# Recognition of a DUF465 protein by a nanobody

The starting design is a 123-residue nanobody (VHH) modelled against a helical surface of a DUF465 domain-containing protein.

Target sequence: MAEQDERELQAELARLQQEHRDLDAAIDALHQSPAPDLLRLQRLKKRKLLLRDRIAFIEDQITPDIIA

Starting nanobody: QVQLQESGGGLVQAGGSLRLSCTTSGRGLGGMVLSWFRQAPGEEREFVGAITGLRGYTYYADSVKGRFTISRDNAKNTFYLQMNSLKTEDTAVYYCAAEVWRGRSVYDTEEYWGQGTQVTVSS

Modelled complex:
């Protein structure tokens, strides 16, 4: 992998990890609401799963294990 | 464009089991969350559970946790809903739906729906 390409993937990973933390905070805030919007909560939880999927994919590109 | 087709619905006795399939076409499973929903007559559509396309991370509604399992077969571009210990209140039309990541933001997704398959649980 070219050094420039790896640096770009690491920048993307850092951005997605920050989005994951922001999403966790948003989910926590919705759980603390006196009348939580269950459809919004469900949507945010699904987006969190999708984000984890993408993060794992990028991590494999940067540090592939021996099997990959 | 993602196309979704459910199959496997039918009539089953309470306590029984049934497996639904959702076959996807138009793209691979990356960047996708596949969800199952159900809707009984006169009720709002209810979330059942979801699975991601690459790593298979899952999330289930409390009403089905422990009884239903979502899985996938990437080679067949197919997702499954295994329903065990079925109850009459599980009677509904079951839908699969996909949210597909379009852009850079996790909030930028396109949503696609299947046509639904009827599940009827008799006492």
């Amino acid at each position: 992998m070219a050094e420039q390409d790896e640096r770009e993937l690491q920048a993307e990973l850092a951005r997605l990890q920050q989005e994951h933390r922001d999403l966790d905070a948003a989910i926590d805030a919705l759980h603390q609401s006196p009348a939580p919007d269950l459809l919004r909560l469900q949507r945010l939880k699904k987006r969190k799963l999708l984000l984890r999927d993408r993060i794992a994919f990028i991590e494999d590109q940067i540090t592939p294990d021996i099997i990959a | 464009q993602v196309q979704l087709q459910e199959s496997g619905g039918g009539l089953v006795q309470a306590g029984g089991s049934l497996r639904l399939s959702c076959t996807t076409s138009g793209r691979g499973l990356g960047g996708m969350v596949l969800s199952w929903f159900r809707q009984a007559p006169g009720e709002e559509r209810e979330f059942v559970g979801a699975i991601t396309g690459l790593r298979g991370y899952t999330y289930y509604a409390d009403s089905v946790k422990g009884r239903f399992t979502i899985s996938r077969d990437n080679a067949k571009n197919t997702f499954y809903l295994q329903m065990n210990s079925l109850k009459t209140e599980d009677t509904a039309v079951y839908y699969c739906a996909a949210e597909v990541w379009r852009g850079r933001s996790v909030y930028d997704t396109e949503e696609y729906w299947g046509q639904g398959t009827q599940v009827t649980v008799s006492s």

Every structure and every verdict on binding here comes from computation rather than experiment. Residues are numbered sequentially along each chain, not by an antibody scheme.

The nanobody's CDR2 loop gathers around target D53, which takes hydrogen bonds from T52 and from the backbone of L54 and R55. In the same loop, L54 lies against target F57, R55 forms a salt bridge with target D60, Y57 covers target R52 and D53, and Y59 meets target K45.

Target K46 is a second focus, touched by binder V33 and A50 and paired in a salt bridge with E99 of CDR3. Further along CDR3, W101 rests on target L50 and R54, and Y107 on target R47. Framework residue F47 leans on target Q42.

## Design 1: T52F and G53E

Together, the CDR2 swaps T52F and G53E are predicted to be deleterious, and the starting design stays in place. Binder T52 sits against target L49 and D53 and hydrogen-bonds to the latter, while G53 only grazes that aspartate.

The variant has no reliably modelled pose. Phenylalanine trades a hydroxyl for bulk, and glutamate brings negative charge near an acid. Either could be responsible, but this design cannot separate them.

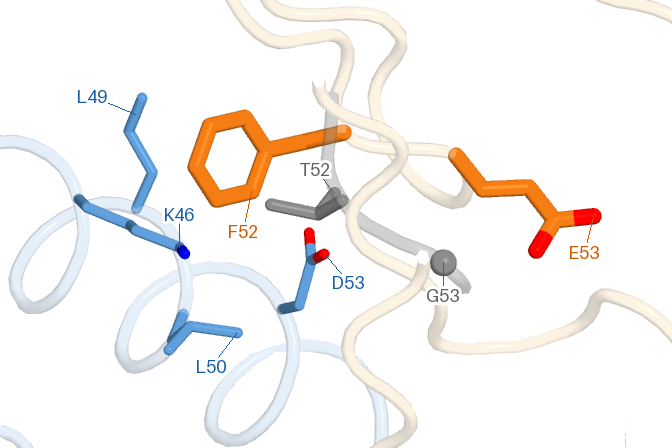
T52F and G53E, with old side chains in gray, new ones in orange, and target K46, L49, L50 and D53 in blue. Only one of the repeated predictions is pictured each time, with dashes for its possible hydrogen bonds; some don't hold up in repeat predictions, and the text doesn't count them.

## Design 2: Y107N

Y107N, in CDR3, is predicted to be neutral and is not kept. The tyrosine lies against target R47, whereas the shorter asparagine finds no lasting partner. Since this loss carries no evident cost, the ring's contact appears to be peripheral.

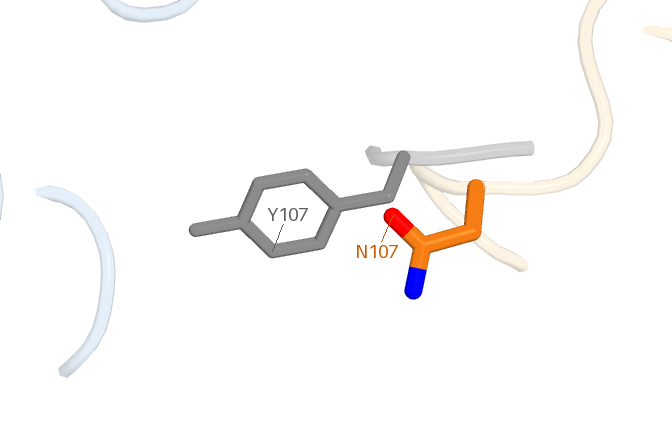
Y107N, with the old binder laid onto the new pose and no target residue near enough to draw.

## Design 3: Y57Q

The CDR2 swap Y57Q is predicted to be deleterious, so tyrosine stays. Its ring covers target R52 and D53, and with glutamine the nanobody can no longer be placed with confidence. An aromatic face offers an arginine a broad surface to rest on, which a flexible amide probably cannot replace.

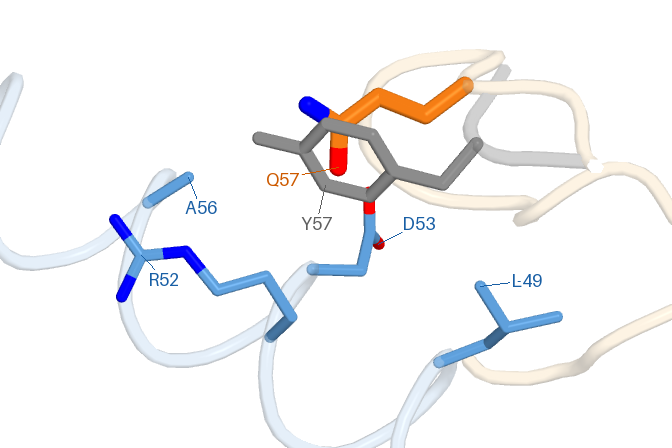
Y57Q beside target L49, R52, D53 and A56.

## Design 4: T52S

T52S is predicted to be beneficial, making this the best design so far. Serine preserves what threonine does at this CDR2 position, touching target L49 and D53 and hydrogen-bonding to D53. In addition, the backbone of binder G53 now forms a hydrogen bond to the same aspartate.

The side chains differ only by a methyl group. Removing it plausibly lets the loop settle more closely around the carboxylate, so that the new interaction appears at a neighbouring residue.

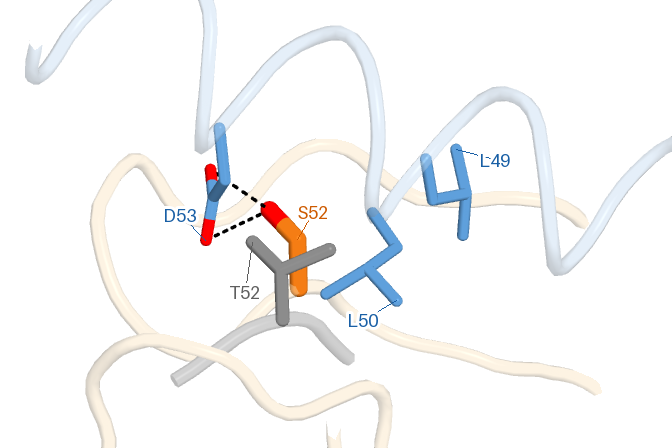
T52S with target L49, L50 and D53.

## Design 5: G56P

Made on the S52 design, G56P is predicted to be deleterious and is dropped. This CDR2 glycine has only a glancing contact with target D53, yet the proline variant yields no dependable pose. Direct contacts do not explain the result. Glycine allows backbone angles that proline forbids, so the swap may distort the loop.

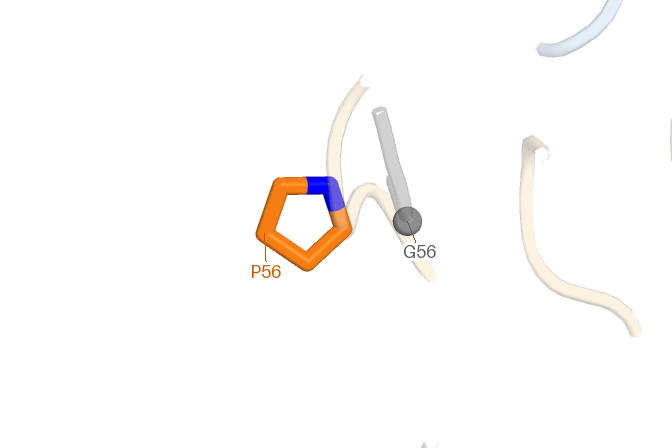
G56P, with no target residue close enough to be shown.

## Design 6: A50D

At the start of CDR2, A50D is predicted to be deleterious, and alanine is retained. Its methyl group touches target K46. Aspartate might seem a natural partner for that lysine, but the modelled placement becomes uncertain. Target K46 already pairs with binder E99, and another carboxylate in a confined space may lose more by shedding water than it gains by attraction.

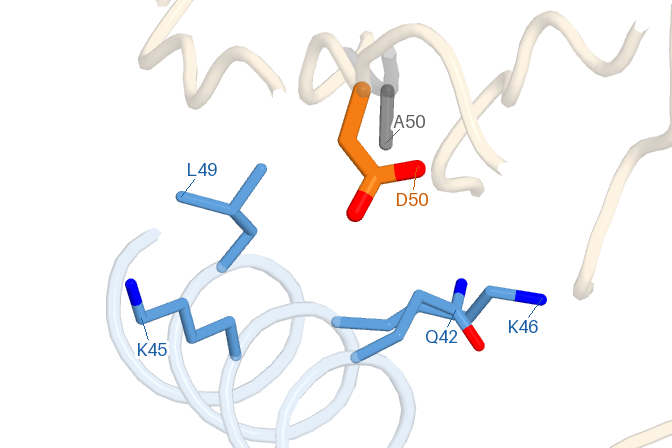
A50D among target Q42, K45, K46 and L49.

## Design 7: T58Y

The prediction for T58Y, in CDR2, is neutral, and the swap is not carried forward. Threonine and tyrosine both merely brush target L49. Contacts do appear elsewhere, with binder Y57 meeting target D53, V106 meeting target L16 and Y107 meeting target E19. Extra contacts in a model need not mean better predicted binding.

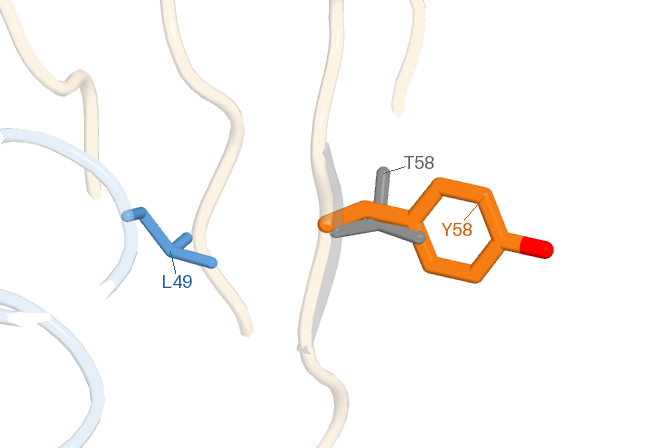
T58Y near target L49.

## Design 8: S52N

S52N is predicted to be deleterious, leaving serine in place. The serine fits against target L49 and hydrogen-bonds to target D53, while asparagine gives no trustworthy pose. An amide can also donate hydrogen bonds, so polarity alone seems insufficient. This CDR2 site probably needs a donor of particular size and reach.

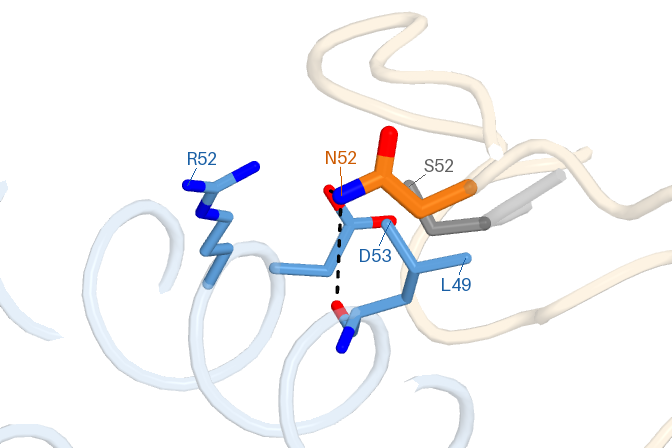
S52N with target L49, R52 and D53.

## Design 9: I51E

I51E is predicted to be neutral, and the best design so far is unchanged. Either side chain at this CDR2 position only skims target L49, although binder Y57 picks up contact with target D53 in the variant. An acid is tolerated here, unlike at position 50, presumably because position 51 hardly takes part in the interface. Its effect on the nanobody's own stability is a separate question.

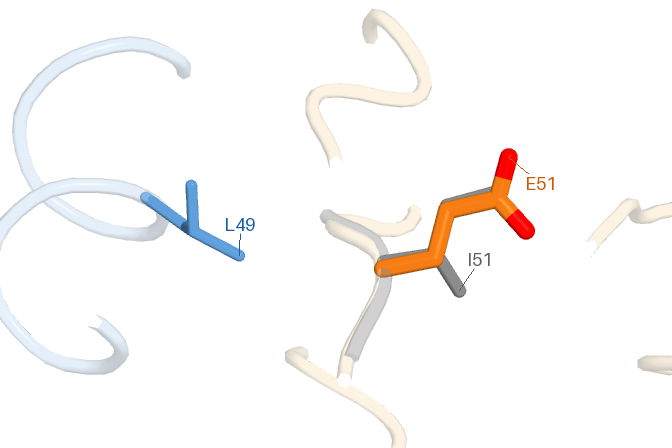
I51E near target L49.

## Design 10: T58F

A neutral outcome is predicted for T58F, which is set aside. Phenylalanine, like threonine, makes only marginal contact with target L49. Taken with T58Y, this suggests that a ring at this CDR2 position has little target surface to engage, with or without a hydroxyl.

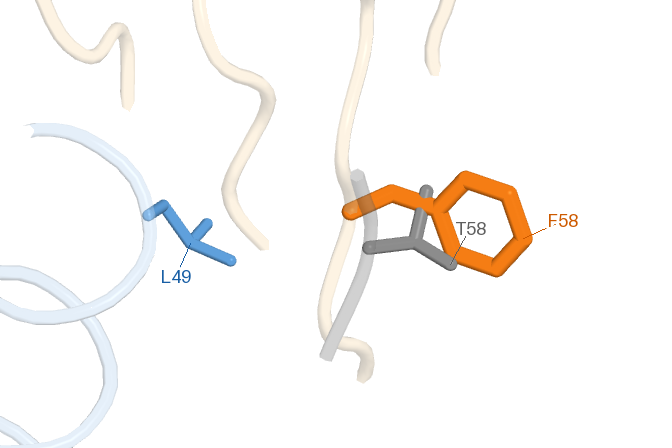
T58F alongside target L49.

## Design 11: W101F

In CDR3, W101F is predicted to be neutral and is not adopted. Tryptophan spans target L50 and R54, while the smaller phenylalanine reaches only L50. The arginine contact thus looks dispensable, at least while a hydrophobic side chain still meets the leucine.

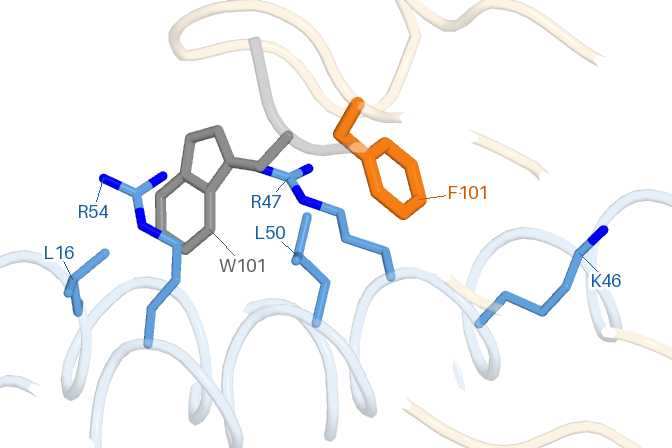
W101F with target L16, K46, R47, L50 and R54.

## Design 12: Y57G

Y57G is predicted to be deleterious and is discarded. In the best design so far, this CDR2 tyrosine rests on target R52. With the side chain gone, no convincing pose emerges. Glycine may also loosen the loop, but because glutamine is unfavourable here too, loss of the ring is the simplest shared explanation.

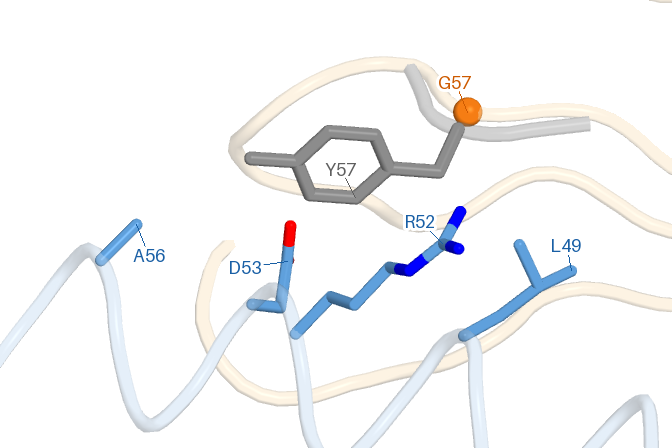
Y57G beside target L49, R52, D53 and A56.

## Design 13: L54F and R55G

The CDR2 pair L54F and R55G is predicted to be deleterious, and neither swap is kept. Binder L54 lies against target D53 and F57, whereas F54 lies against target A56, F57 and D60. Glycine at position 55 gives up the arginine's contact with target A56 and its salt bridge to target D60.

Both positions keep their backbone hydrogen bonds to target D53, but the one from binder G53 disappears. The lost polar interactions may outweigh whatever the ring offers, though neither swap can be blamed individually.

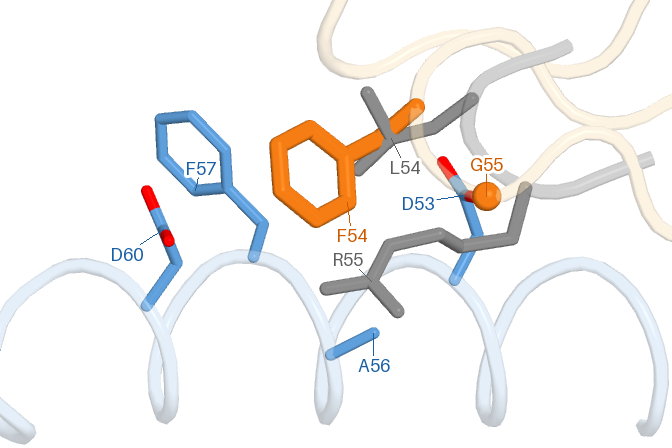
L54F and R55G with target D53, A56, F57 and D60.

## Design 14: W101M

W101M is predicted to be beneficial and joins T52S in the best design so far. Methionine keeps this CDR3 position against target L50 and lets go of target R54.

Phenylalanine has the same partner without the predicted gain, so contacts alone do not account for the difference. One possibility is that a flexible, unbranched chain adapts to the leucine better than either rigid ring system.

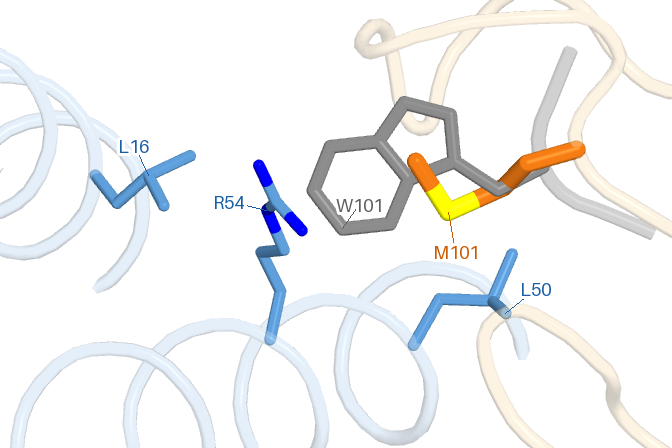
W101M with target L16, L50 and R54.

## Design 15: Y107F

Y107F is predicted to be neutral, so the tyrosine remains. Phenylalanine keeps the contact with target R47 and adds one with target L23, while binder V33 loses touch with target L49. With asparagine also tolerated, this CDR3 position seems to make few demands on its side chain.

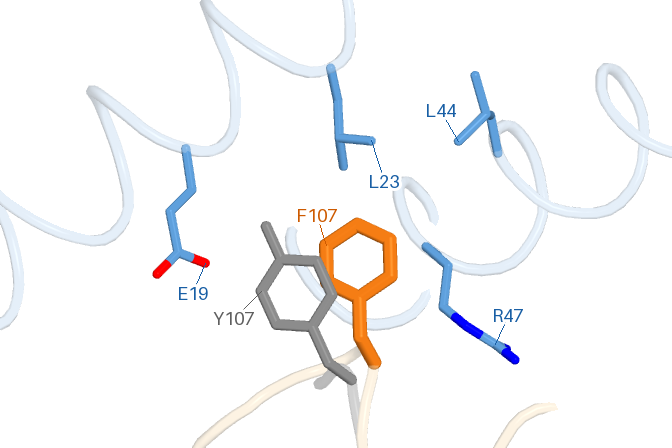
Y107F among target E19, L23, L44 and R47.

## Design 16: S52V and R55A

Combining S52V with R55A in CDR2 is predicted to be strongly deleterious, and both are dropped. Beforehand, S52 touches target L49 and hydrogen-bonds to target D53, while R55 lies along target D53 and A56 and pairs with target D60. Afterwards, the complex has no reliable arrangement.

Valine resembles threonine in shape but lacks the hydroxyl, and alanine cannot form a salt bridge. Removing side-chain partners for both target aspartates at once is a likely cause, with each swap's share unknown.

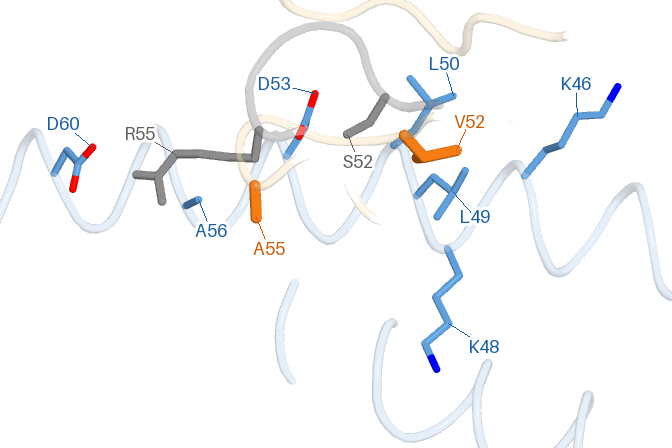
S52V and R55A, laid onto the earlier design's pose, with target residues including L49, D53, A56 and D60.

## Design 17: R55K

For R55K the predicted effect is neutral, and arginine is retained. Lysine reproduces the backbone hydrogen bond to target D53, the contacts with target D53 and A56, and the salt bridge to target D60. A long, positively charged side chain appears sufficient at this CDR2 position, without any special need for a guanidinium group.

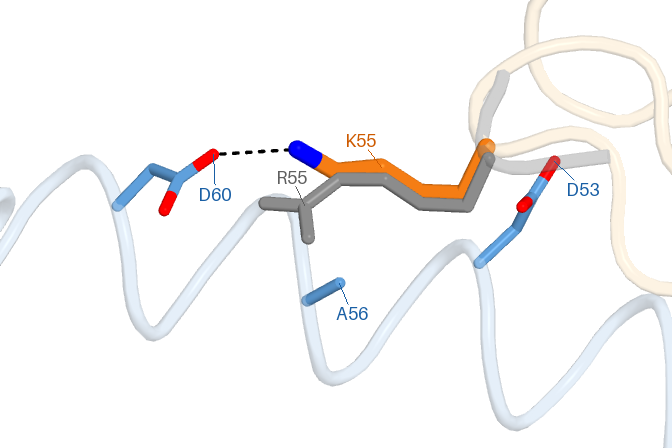
R55K with target D53, A56 and D60.

## Design 18: G30I and V33L

The CDR1 swaps G30I and V33L are together predicted to be beneficial, and both enter the best design so far. Position 30 has no persistent target contact before or after. Binder V33 touches target K46, L49 and L50, whereas L33 touches only K46 and L49. Over in CDR2, L54 gains contact with target A56.

These shifts do not clearly explain the gain. Leucine may fill its space better, or isoleucine may restrain a glycine-rich loop, but neither swap is tested alone.

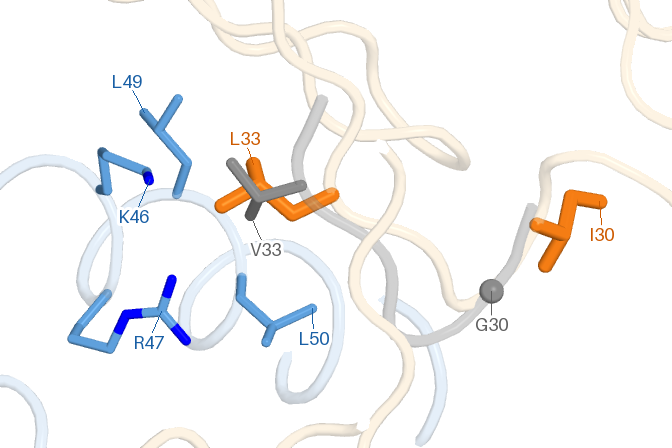
G30I and V33L with target K46, R47, L49 and L50.

## Design 19: Y59R

Y59R, in CDR2, is predicted to be strongly deleterious and is not kept. The tyrosine lies across target Q42, K45, K46 and L49. With arginine the nanobody adopts a different pose, in which R59 touches target L49 and D53 and forms a salt bridge with D53.

The ring probably suits the leucine and the hydrocarbon stems of the lysines, whose charged tips would repel an arginine. A new salt bridge is no sign of improvement when it comes with the loss of an established patch.

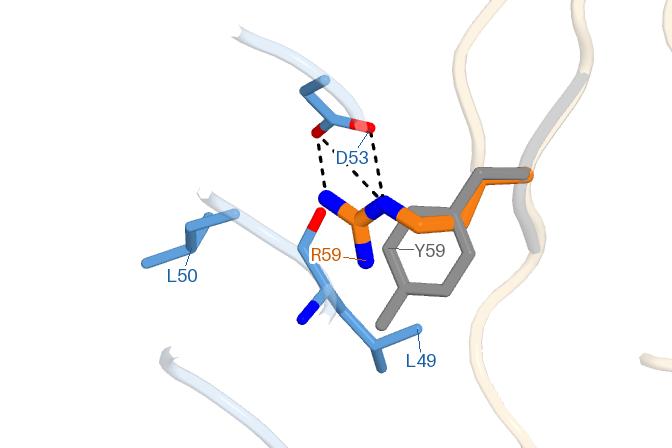
Y59R, with the old binder laid onto the new pose, near target L49, L50 and D53.

## The resulting nanobody

The best design overall is design 18, which carries G30I, V33L, T52S and W101M. Its predicted binding is far better than that of the starting design, and its interface is modelled with confidence.

Final sequence: QVQLQESGGGLVQAGGSLRLSCTTSGRGLIGMLLSWFRQAPGEEREFVGAISGLRGYTYYADSVKGRFTISRDNAKNTFYLQMNSLKTEDTAVYYCAAEVMRGRSVYDTEEYWGQGTQVTVSS

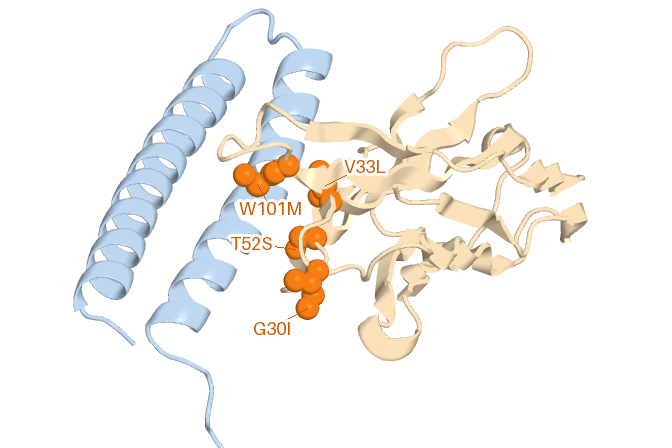
The whole final complex, with the target in pale blue, the binder in pale orange, and the side chains from G30I, V33L, T52S and W101M as orange spheres.

## What this target wants from a binder

Above all, the predictions favour a CDR2 loop fitted around target D53, with hydrogen bonds from a small hydroxyl side chain at binder position 52 and from the backbone of positions 53 to 55. Serine is the best residue tried at 52. Nearby, they favour arginine or lysine at 55 for target D60, tyrosine at 57 against target R52, and tyrosine at 59 across target Q42, K45, K46 and L49.

Outside CDR2, they favour methionine over the aromatic residues tried at 101, facing target L50. Leucine at 33, against target K46 and L49, is supported only in combination with I30. In the final model, binder E99 forms salt bridges with target K46 and R47, F47 meets target Q42 and K46, and V106 meets target R47, L50 and L51. Binder R104 pairs with target E12, though close to the like charge of target R15. No swap tests these last positions.

The predictions disfavour an acid at binder position 50, asparagine at 52, proline at 56, and the non-aromatic replacements tried at 57 and 59. They also disfavour the paired swaps that remove the hydroxyl at 52 or the positive charge at 55. Binder positions 51, 58 and 107 accept the swaps tried, with no clear predicted gain or loss.